# Redesigning a Minibinder, One Mutation at a Time

The target is a DUF433 domain-containing protein from Acidimicrobiaceae bacterium.

Target sequence: MADRWNRVTLKHMTQTVVPERECTSGVDARLCDGIYSFPQAAAIVGRGDRATPQQLRRWLAVIVSPTGGPHRIETISFLDLVSLETVRRLRDQGTSLQKVRKVLEALRVAEPTVTRPLAHRSFFTDGVGVWADFADQTEELVGRYPKQLALRDAVRVFADEIRFVDDTANAWDISPWVNIDPVVCFGAPIVRGTRIPATTIIANLAVATENEVAEWYELSVSQVRGVAEFTR

Starting binder sequence: MRRRRRRRRRRRAERRKKKLKKALKELLEEIRERVEERGEDEEDVNYLSEQYAEAIEDADEEILEWVYERLKLLLRQLLGRR

Predicted structure:
Amino acid sequence: MADRWNRVTLKHMTQTVVPERECTSGVDARLCDGIYSFPQAAAIVGRGDRATPQQLRRWLAVIVSPTGGPHRIETISFLDLVSLETVRRLRDQGTSLQKVRKVLEALRVAEPTVTRPLAHRSFFTDGVGVWADFADQTEELVGRYPKQLALRDAVRVFADEIRFVDDTANAWDISPWVNIDPVVCFGAPIVRGTRIPATTIIANLAVATENEVAEWYELSVSQVRGVAEFTR
Amino acid sequence: MRRRRRRRRRRRAERRKKKLKKALKELLEEIRERVEERGEDEEDVNYLSEQYAEAIEDADEEILEWVYERLKLLLRQLLGRR
Repeated sequence: MADRWNRVTLKHMTQTVVPERECTSGVDARLCDGIYSFPQAAAIVGRGDRATPQQLRRWLAVIVSPTGGPHRIETISFLDLVSLETVRRLRDQGTSLQKVRKVLEALRVAEPTVTRPLAHRSFFTDGVGVWADFADQTEELVGRYPKQLALRDAVRVFADEIRFVDDTANAWDISPWVNIDPVVCFGAPIVRGTRIPATTIIANLAVATENEVAEWYELSVSQVRGVAEFTR
Repeated sequence: MRRRRRRRRRRRAERRKKKLKKALKELLEEIRERVEERGEDEEDVNYLSEQYAEAIEDADEEILEWVYERLKLLLRQLLGRR
């Protein structure tokens, strides 16, 4: 009885997911661009080796204005979120924030119409090669070849997680089981390929087995398990 | 003892959700006022209000908190010059 009621209630909740819409202007455009706080971004960027909100503020200041100047950043868009993860992965490979700034300055000159180069397909295809050559010219040579290969691999792996529309990041498959899409479920993490919030799955696992939750939401057990692993 | 503790936790969670839902409805109304002041499309606000009202009724507490934070940030954008 309780399980039937819970399944009906939960199924109804997921079936009330907002209809598809176009992002045209005004409030819709702002929502479709994505709106994240720094704590929300810190829960997403660097899953497993998370960056702090303070680190994200520093990185975002560089992403938005690499030449400097006063800028008060209040919110994080989806493209900012992707750009922050690009920066994190570059820094994991030993790239300094000063180097990131110089590369962004160069990309802004080369592609002045691209507002977020680190979330644009051209960076992940052509810009990585230019970056690798630029890094060689400006860093010590000892160990450069293995470092350059690791950098290219890290960026390639991340590019495979990004869904591009018109060469701009549109959604992020942050794991095999979890997706982030600014226009779905208020931009919160969802079960990949669905509109079901990851937190909904986790909440149900507190009172049910993986098999039961999978049946309730018409998911595989692998999907349910993968979502549980993501939030750990 | 365990039954009592579970009932208290449920009541507390429901009170928190009720408070958060009320705060979200007030925040949506403030956003509507700012959109009207800016001369922006009222259809966007009507859609937003309908969408969020429906989602709010059935959302778990974590999604309610996520939505609340998102709407606060949207309001800051509408109040700011940028």

The structures here are computed, and so is every verdict on whether a mutation raises, lowers or preserves binding; nothing was measured.

## 1. p.Asp44Phe

Would p.Asp44Phe strengthen how the binder grips the target? No, it is predicted to weaken the grip severely, so the starting design remains the running best.

Position 44 is on the binder's second helix. Its aspartate forms a salt bridge with the target's Arg21 and packs on the target's Asp28, although those two acids repel each other. With phenylalanine, the model no longer settles on a convincing placement of the binder, so there are no new contacts to read. A likely reason is that phenylalanine, having no charge, cannot replace the salt bridge to Arg21.

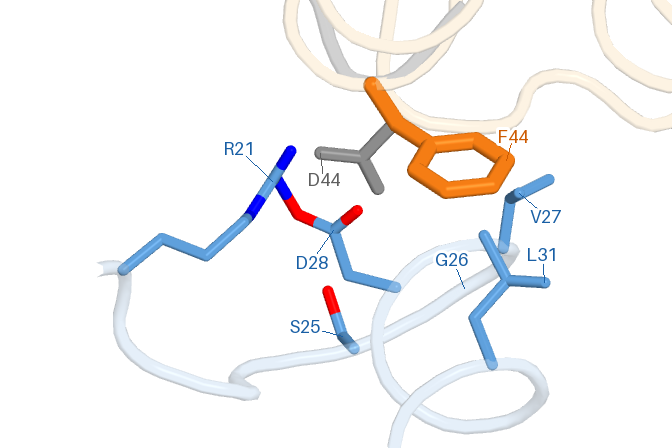
p.Asp44Phe laid onto the earlier design's pose, with the old side chain in gray, the new one in orange and target residues, including Arg21, Val27, Asp28 and Leu31, in blue. These views use one predicted model apiece and draw its polar contacts as dashes; the discussion ignores those that don't recur across predictions.

## 2. p.Ile63Asp

If the binder carried p.Ile63Asp, would it hold onto the target more firmly? No, far less firmly by prediction, and the running best stays as it was.

Ile63 is on the binder's third helix, where it packs against Phe186 and Pro197 of the target. Those are greasy neighbors, and isoleucine suits them. Aspartate is smaller and charged, and with it the predicted complex loses any reliable arrangement. The probable cause is the poor match between a negative charge and a hydrophobic patch.

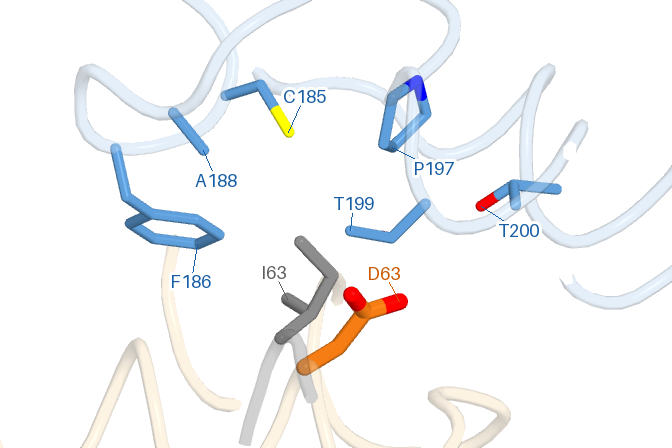
p.Ile63Asp laid onto the earlier design's pose, with target residues Cys185, Phe186, Ala188, Pro197, Thr199 and Thr200.

## 3. p.Glu57Gln

Would you expect p.Glu57Gln to loosen this binder's hold on the target? No, the hold is predicted to be essentially unchanged, and the running best is kept.

Residue 57, near the end of the binder's second helix, has no lasting contact with the target as glutamate, and none as glutamine. The mutation removes a negative charge while keeping a side chain of similar size. Elsewhere, the binder's Arg70 loses a hydrogen bond to the backbone of the target's Pro182, apparently at little cost. With nothing to touch at position 57, a neutral result is unsurprising.

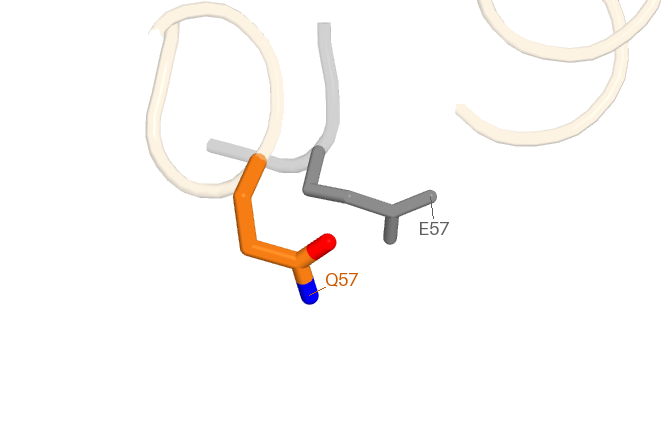
p.Glu57Gln in close-up, with no target residue close enough to be drawn.

## 4. p.Glu69Lys

Would p.Glu69Lys improve the binder's grip on the target? No, it is predicted to weaken it, and this candidate is not carried forward.

Glu69, on the third helix, packs on the target's Ser37 and Gln40. Lysine keeps only a faint contact with Gln40. Other parts of the binder shift too: Arg9 now packs on the target's Val207, Glu62 on Ala203 and Leu74 on Val27, while Arg70 loses its hydrogen bond to the backbone of Pro182. Asp44 also moves away from the like charge of Asp28. These gains do not make up the difference. The lost packing at position 69 may be what hurts, since the lost Arg70 bond alone came without a penalty in the previous candidate.

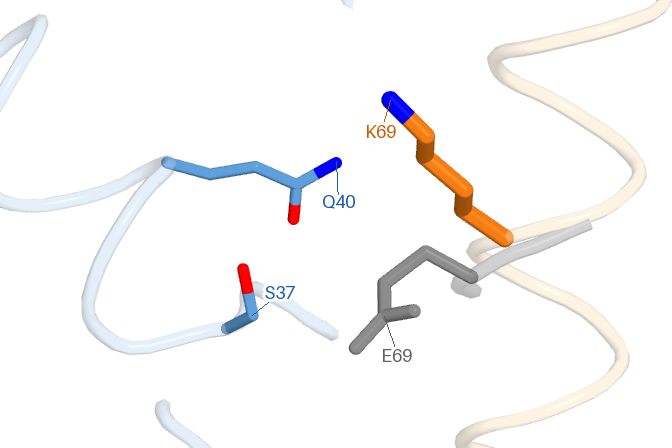
p.Glu69Lys in close-up, with target residues Ser37 and Gln40.

## 5. p.Arg76Lys

With p.Arg76Lys in place, would the binder hold the target more firmly? No, about as firmly as before, according to the prediction, so the running best does not change.

Arg76 is on the third helix, at the margin of the interface, where it makes only slight contact with the target's Glu74. Lysine does the same. Both side chains are long and positively charged, which suits an acidic neighbor, but the contact is so light that exchanging one for the other seems to matter little.

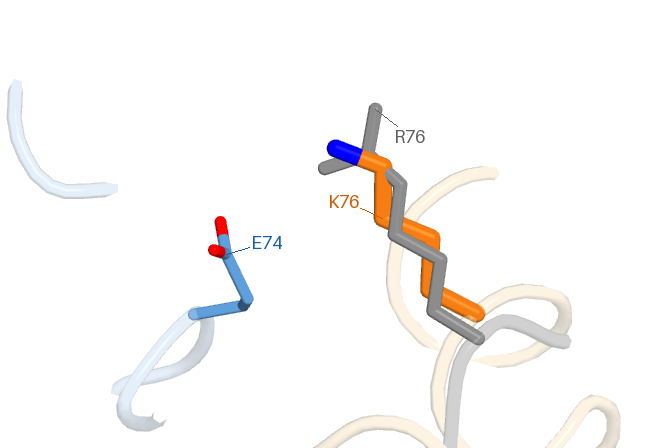
p.Arg76Lys in close-up, with target residue Glu74.

## 6. p.Leu48Phe

Would p.Leu48Phe be expected to loosen the binder's hold? No, the predicted hold is much the same, and the running best stands.

Leu48, on the second helix, packs on the target's Leu31, and phenylalanine does so as well. The model also shows new contacts nearby: the binder's Val35 packs on Val27, and Glu40 packs on Gly26 and hydrogen-bonds to the backbone of Val27. Despite these additions, the prediction does not improve, and the contacts do not explain why. What they do show is one hydrophobic side chain standing in for another.

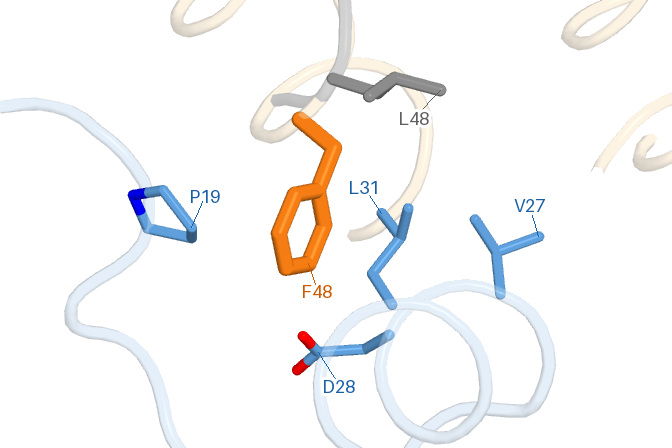
p.Leu48Phe in close-up, with target residues Pro19, Val27, Asp28 and Leu31.

## 7. p.Ile63Met

Would p.Ile63Met strengthen the binder's grip? Yes, it is predicted to strengthen binding, and this candidate becomes the running best.

This is the third-helix position where aspartate was tried earlier. Methionine packs on the same two target residues as isoleucine, Phe186 and Pro197, while the binder's Glu69 gives up its packing on Gln40. The list of contacts therefore does not account for the gain. One possibility is that methionine, which is hydrophobic like isoleucine but longer and more flexible, fills the space against this greasy patch better.

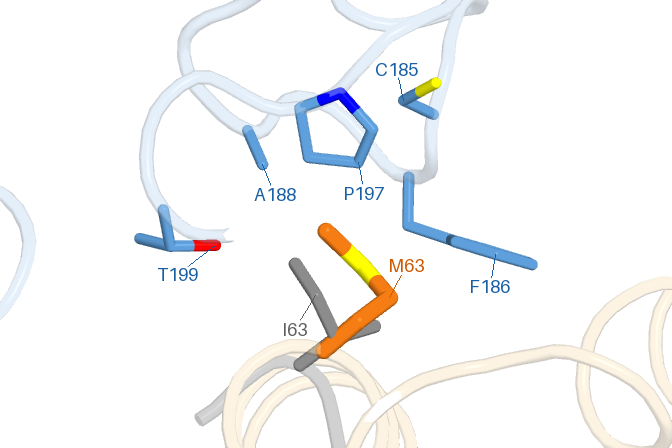
p.Ile63Met in close-up, with target residues Cys185, Phe186, Ala188, Pro197 and Thr199.

## 8. p.Leu48Ile

Given p.Leu48Ile on top of Met63, would the binder hold on more firmly? No, about as firmly as before in the prediction, and the running best is retained.

The side chain at position 48 still packs on the target's Leu31. Leucine and isoleucine are the same size and equally greasy, differing only in where they branch. Together with the phenylalanine candidate, this suggests that the position accepts several hydrophobic shapes.

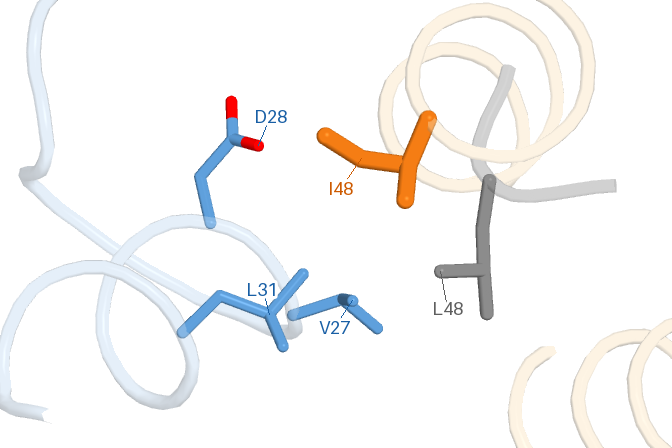
p.Leu48Ile in close-up, with target residues Val27, Asp28 and Leu31.

## 9. p.Arg38Leu

Would you expect p.Arg38Leu to loosen the hold on the target? No, it is predicted to stay about the same, so Arg38 remains in the running best.

Arg38, on the first helix, lies near the target's Arg30, and two positive charges repel. Leucine removes that repulsion but finds no steady contact of its own. Since relieving the clash brings no predicted benefit, the repulsion was probably weak.

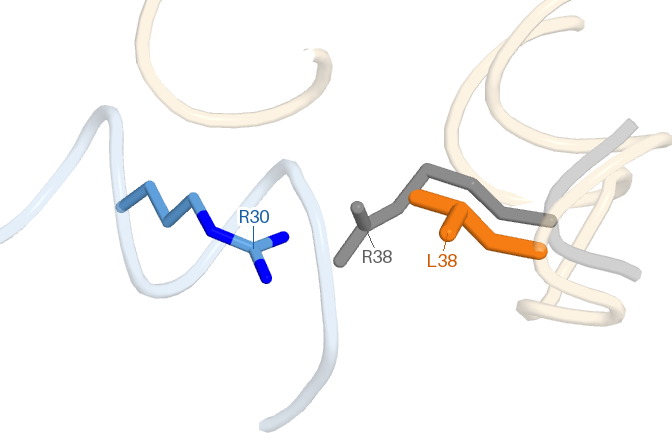
p.Arg38Leu in close-up, with target residue Arg30.

## 10. p.Arg76Gln

Would p.Arg76Gln strengthen the binder's grip? No, predicted binding stays roughly where it was, and the running best is unchanged.

Glutamine grazes the target's Glu74 and Thr75, where arginine only grazed Glu74. It is polar but uncharged, so any attraction between arginine and Glu74 is gone. As with lysine, the prediction hardly responds, which suggests that a positive charge at this edge position contributes little.

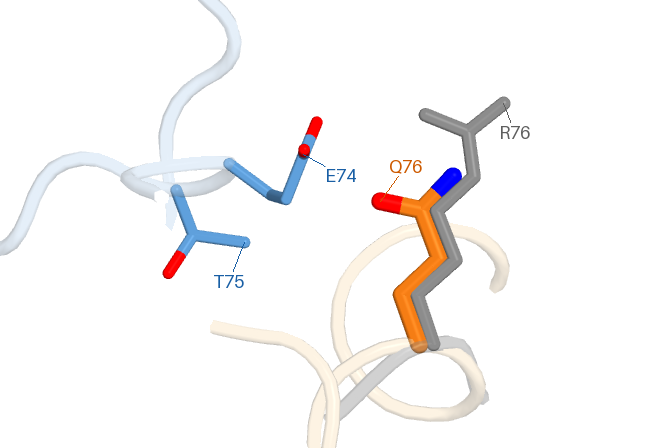
p.Arg76Gln in close-up, with target residues Glu74 and Thr75.

## 11. p.Trp66Ile

If p.Trp66Ile were introduced, would the binder hold more firmly? No, the prediction is for a much weaker hold, and the running best keeps its tryptophan.

Trp66, on the third helix, packs on the target's Tyr36, Gln40, Phe186, Gly187, Ala188 and Pro189, and its side chain hydrogen-bonds to the backbone of Phe186. With isoleucine, the model finds no dependable way to dock the binder. Isoleucine is hydrophobic too, but it is much smaller and cannot form that hydrogen bond, which probably leaves too much of the surface uncovered.

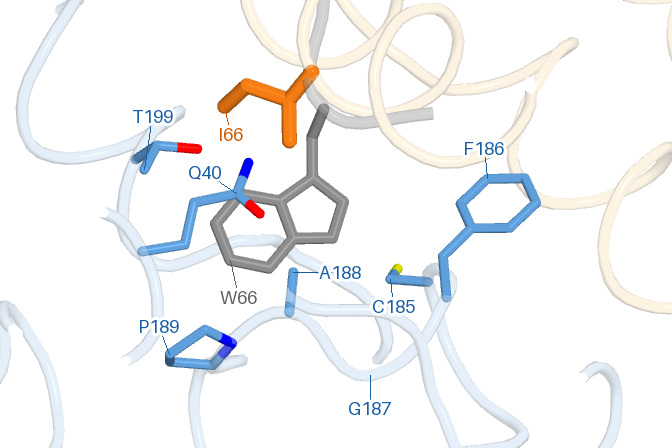
p.Trp66Ile in close-up, with target residues including Gln40, Phe186, Gly187, Ala188 and Pro189.

## 12. p.Arg70Thr

Would p.Arg70Thr be expected to loosen the binder's hold? No, it is predicted to tighten it, and the candidate becomes the running best.

Arg70, on the third helix, packs on the target's Leu31 and Phe186 and hydrogen-bonds to the backbone of both. Threonine has only light contacts with Leu31, Ile35, Gln40 and Phe186. Elsewhere, the backbone of the binder's Trp66 gains a hydrogen bond to Gln40. On contacts alone, the improvement is puzzling. A tentative reason is that a small, uncharged side chain sits more comfortably among hydrophobic residues than a charged arginine.

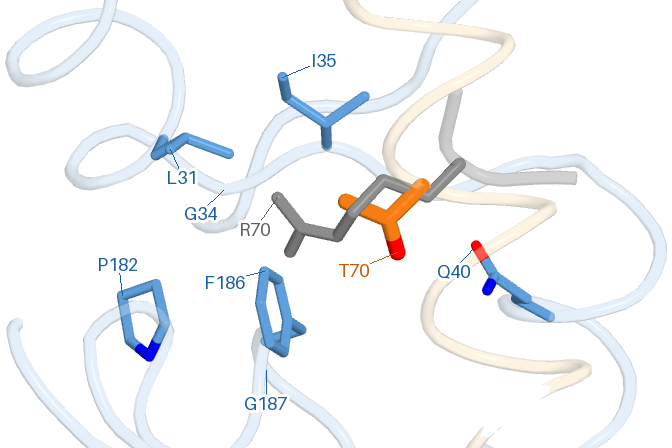
p.Arg70Thr in close-up, with target residues including Leu31, Ile35, Gln40, Pro182 and Phe186.

## 13. p.Gln51Arg

Would p.Gln51Arg give the binder a stronger grip? No, binding is predicted to remain about level, and the running best stays.

Gln51 is on the second helix and has no steady contact with the target; nor does arginine. Glu69 gains a hydrogen bond to the target's Ser37, but without a visible benefit. The added positive charge finds no partner, which fits the flat result.

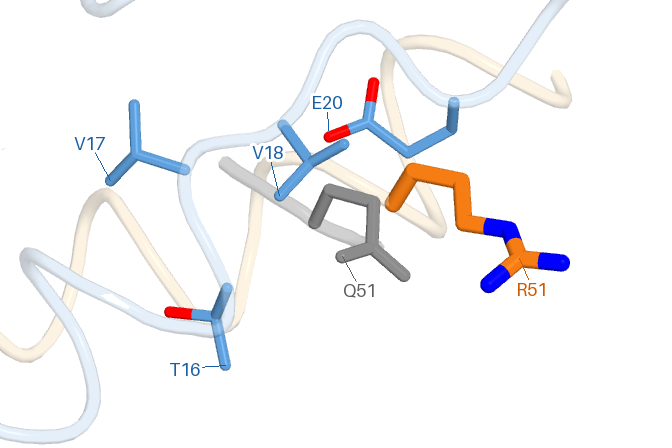
p.Gln51Arg in close-up, with target residues Thr16, Val17, Val18 and Glu20.

## 14. p.Gln51Asn

And with p.Gln51Asn instead, would the hold be firmer? No, it is predicted to be about as firm as before, and glutamine stays in the running best.

Asparagine is a shorter relative of glutamine with the same polar group. It too makes no steady contact with the target, and the same hydrogen bond from Glu69 to Ser37 appears. Neither a longer, charged side chain nor a shorter, neutral one shifts the prediction here.

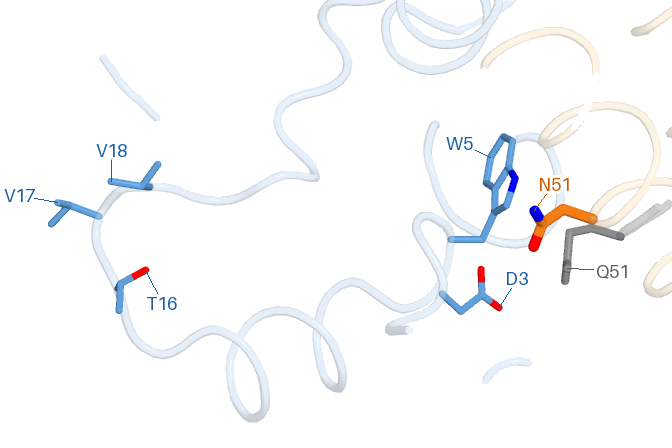
p.Gln51Asn in close-up, with target residues Asp3, Trp5, Thr16, Val17 and Val18.

## 15. p.Tyr47His

Would you expect p.Tyr47His to loosen the binder's hold? No, it is predicted to tighten it, and this candidate becomes the running best.

Tyr47, on the second helix, packs on the target's Arg21. Histidine exchanges that packing for a hydrogen bond to Asp28. Nearby, the binder's Asp44 now packs on Val27 and Gln51 on Phe186. A plausible reason is that histidine, polar and able to carry a positive charge, suits an acidic neighbor, though the shifts around it may also contribute.

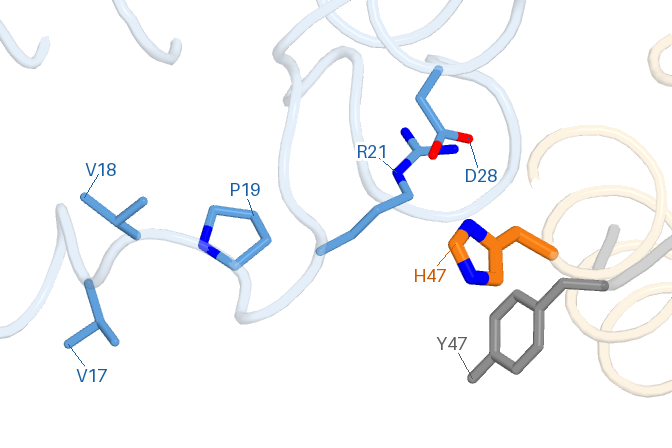
p.Tyr47His in close-up, with target residues Val17, Val18, Pro19, Arg21 and Asp28.

## The overall best

The last candidate is the overall best, combining p.Ile63Met, p.Arg70Thr and p.Tyr47His. It is predicted to bind far better than the starting design.

Final binder sequence: MRRRRRRRRRRRAERRKKKLKKALKELLEEIRERVEERGEDEEDVNHLSEQYAEAIEDADEEMLEWVYETLKLLLRQLLGRR

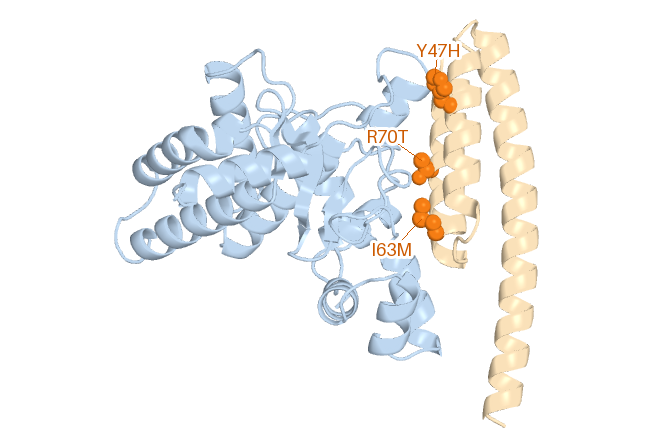
The whole final complex, with the target in pale blue, the binder in pale orange and the side chains that differ from the start as orange spheres.

## What this target wants from a binder

The predictions favor a third helix that covers the target's Phe186 and its surroundings. Position 66 wants a large aromatic side chain that can also hydrogen-bond; isoleucine was far worse. Position 63 wants a hydrophobic one, with methionine ahead of isoleucine and aspartate to be avoided. At position 70, small and uncharged threonine is favored over arginine, though the reason is uncertain. At position 69, keep glutamate rather than lysine.

On the second helix, the predictions favor an acid at position 44, near Arg21 and the backbone of Val27 and Asp28, over phenylalanine. Histidine at position 47 is favored beside Asp28. Position 48 should stay hydrophobic, the only kind of side chain tried there.

Positions 38, 51, 57 and 76 tolerated every mutation tried, so they offer freedom more than grip. Position 51 deserves some caution: its glutamine touches Arg21 and Phe186 in the final model, and its alternatives were tried only before His47 arrived.

Above all, avoid putting a charge against the hydrophobic patch or shrinking the tryptophan, and do not judge a mutation by its number of contacts alone.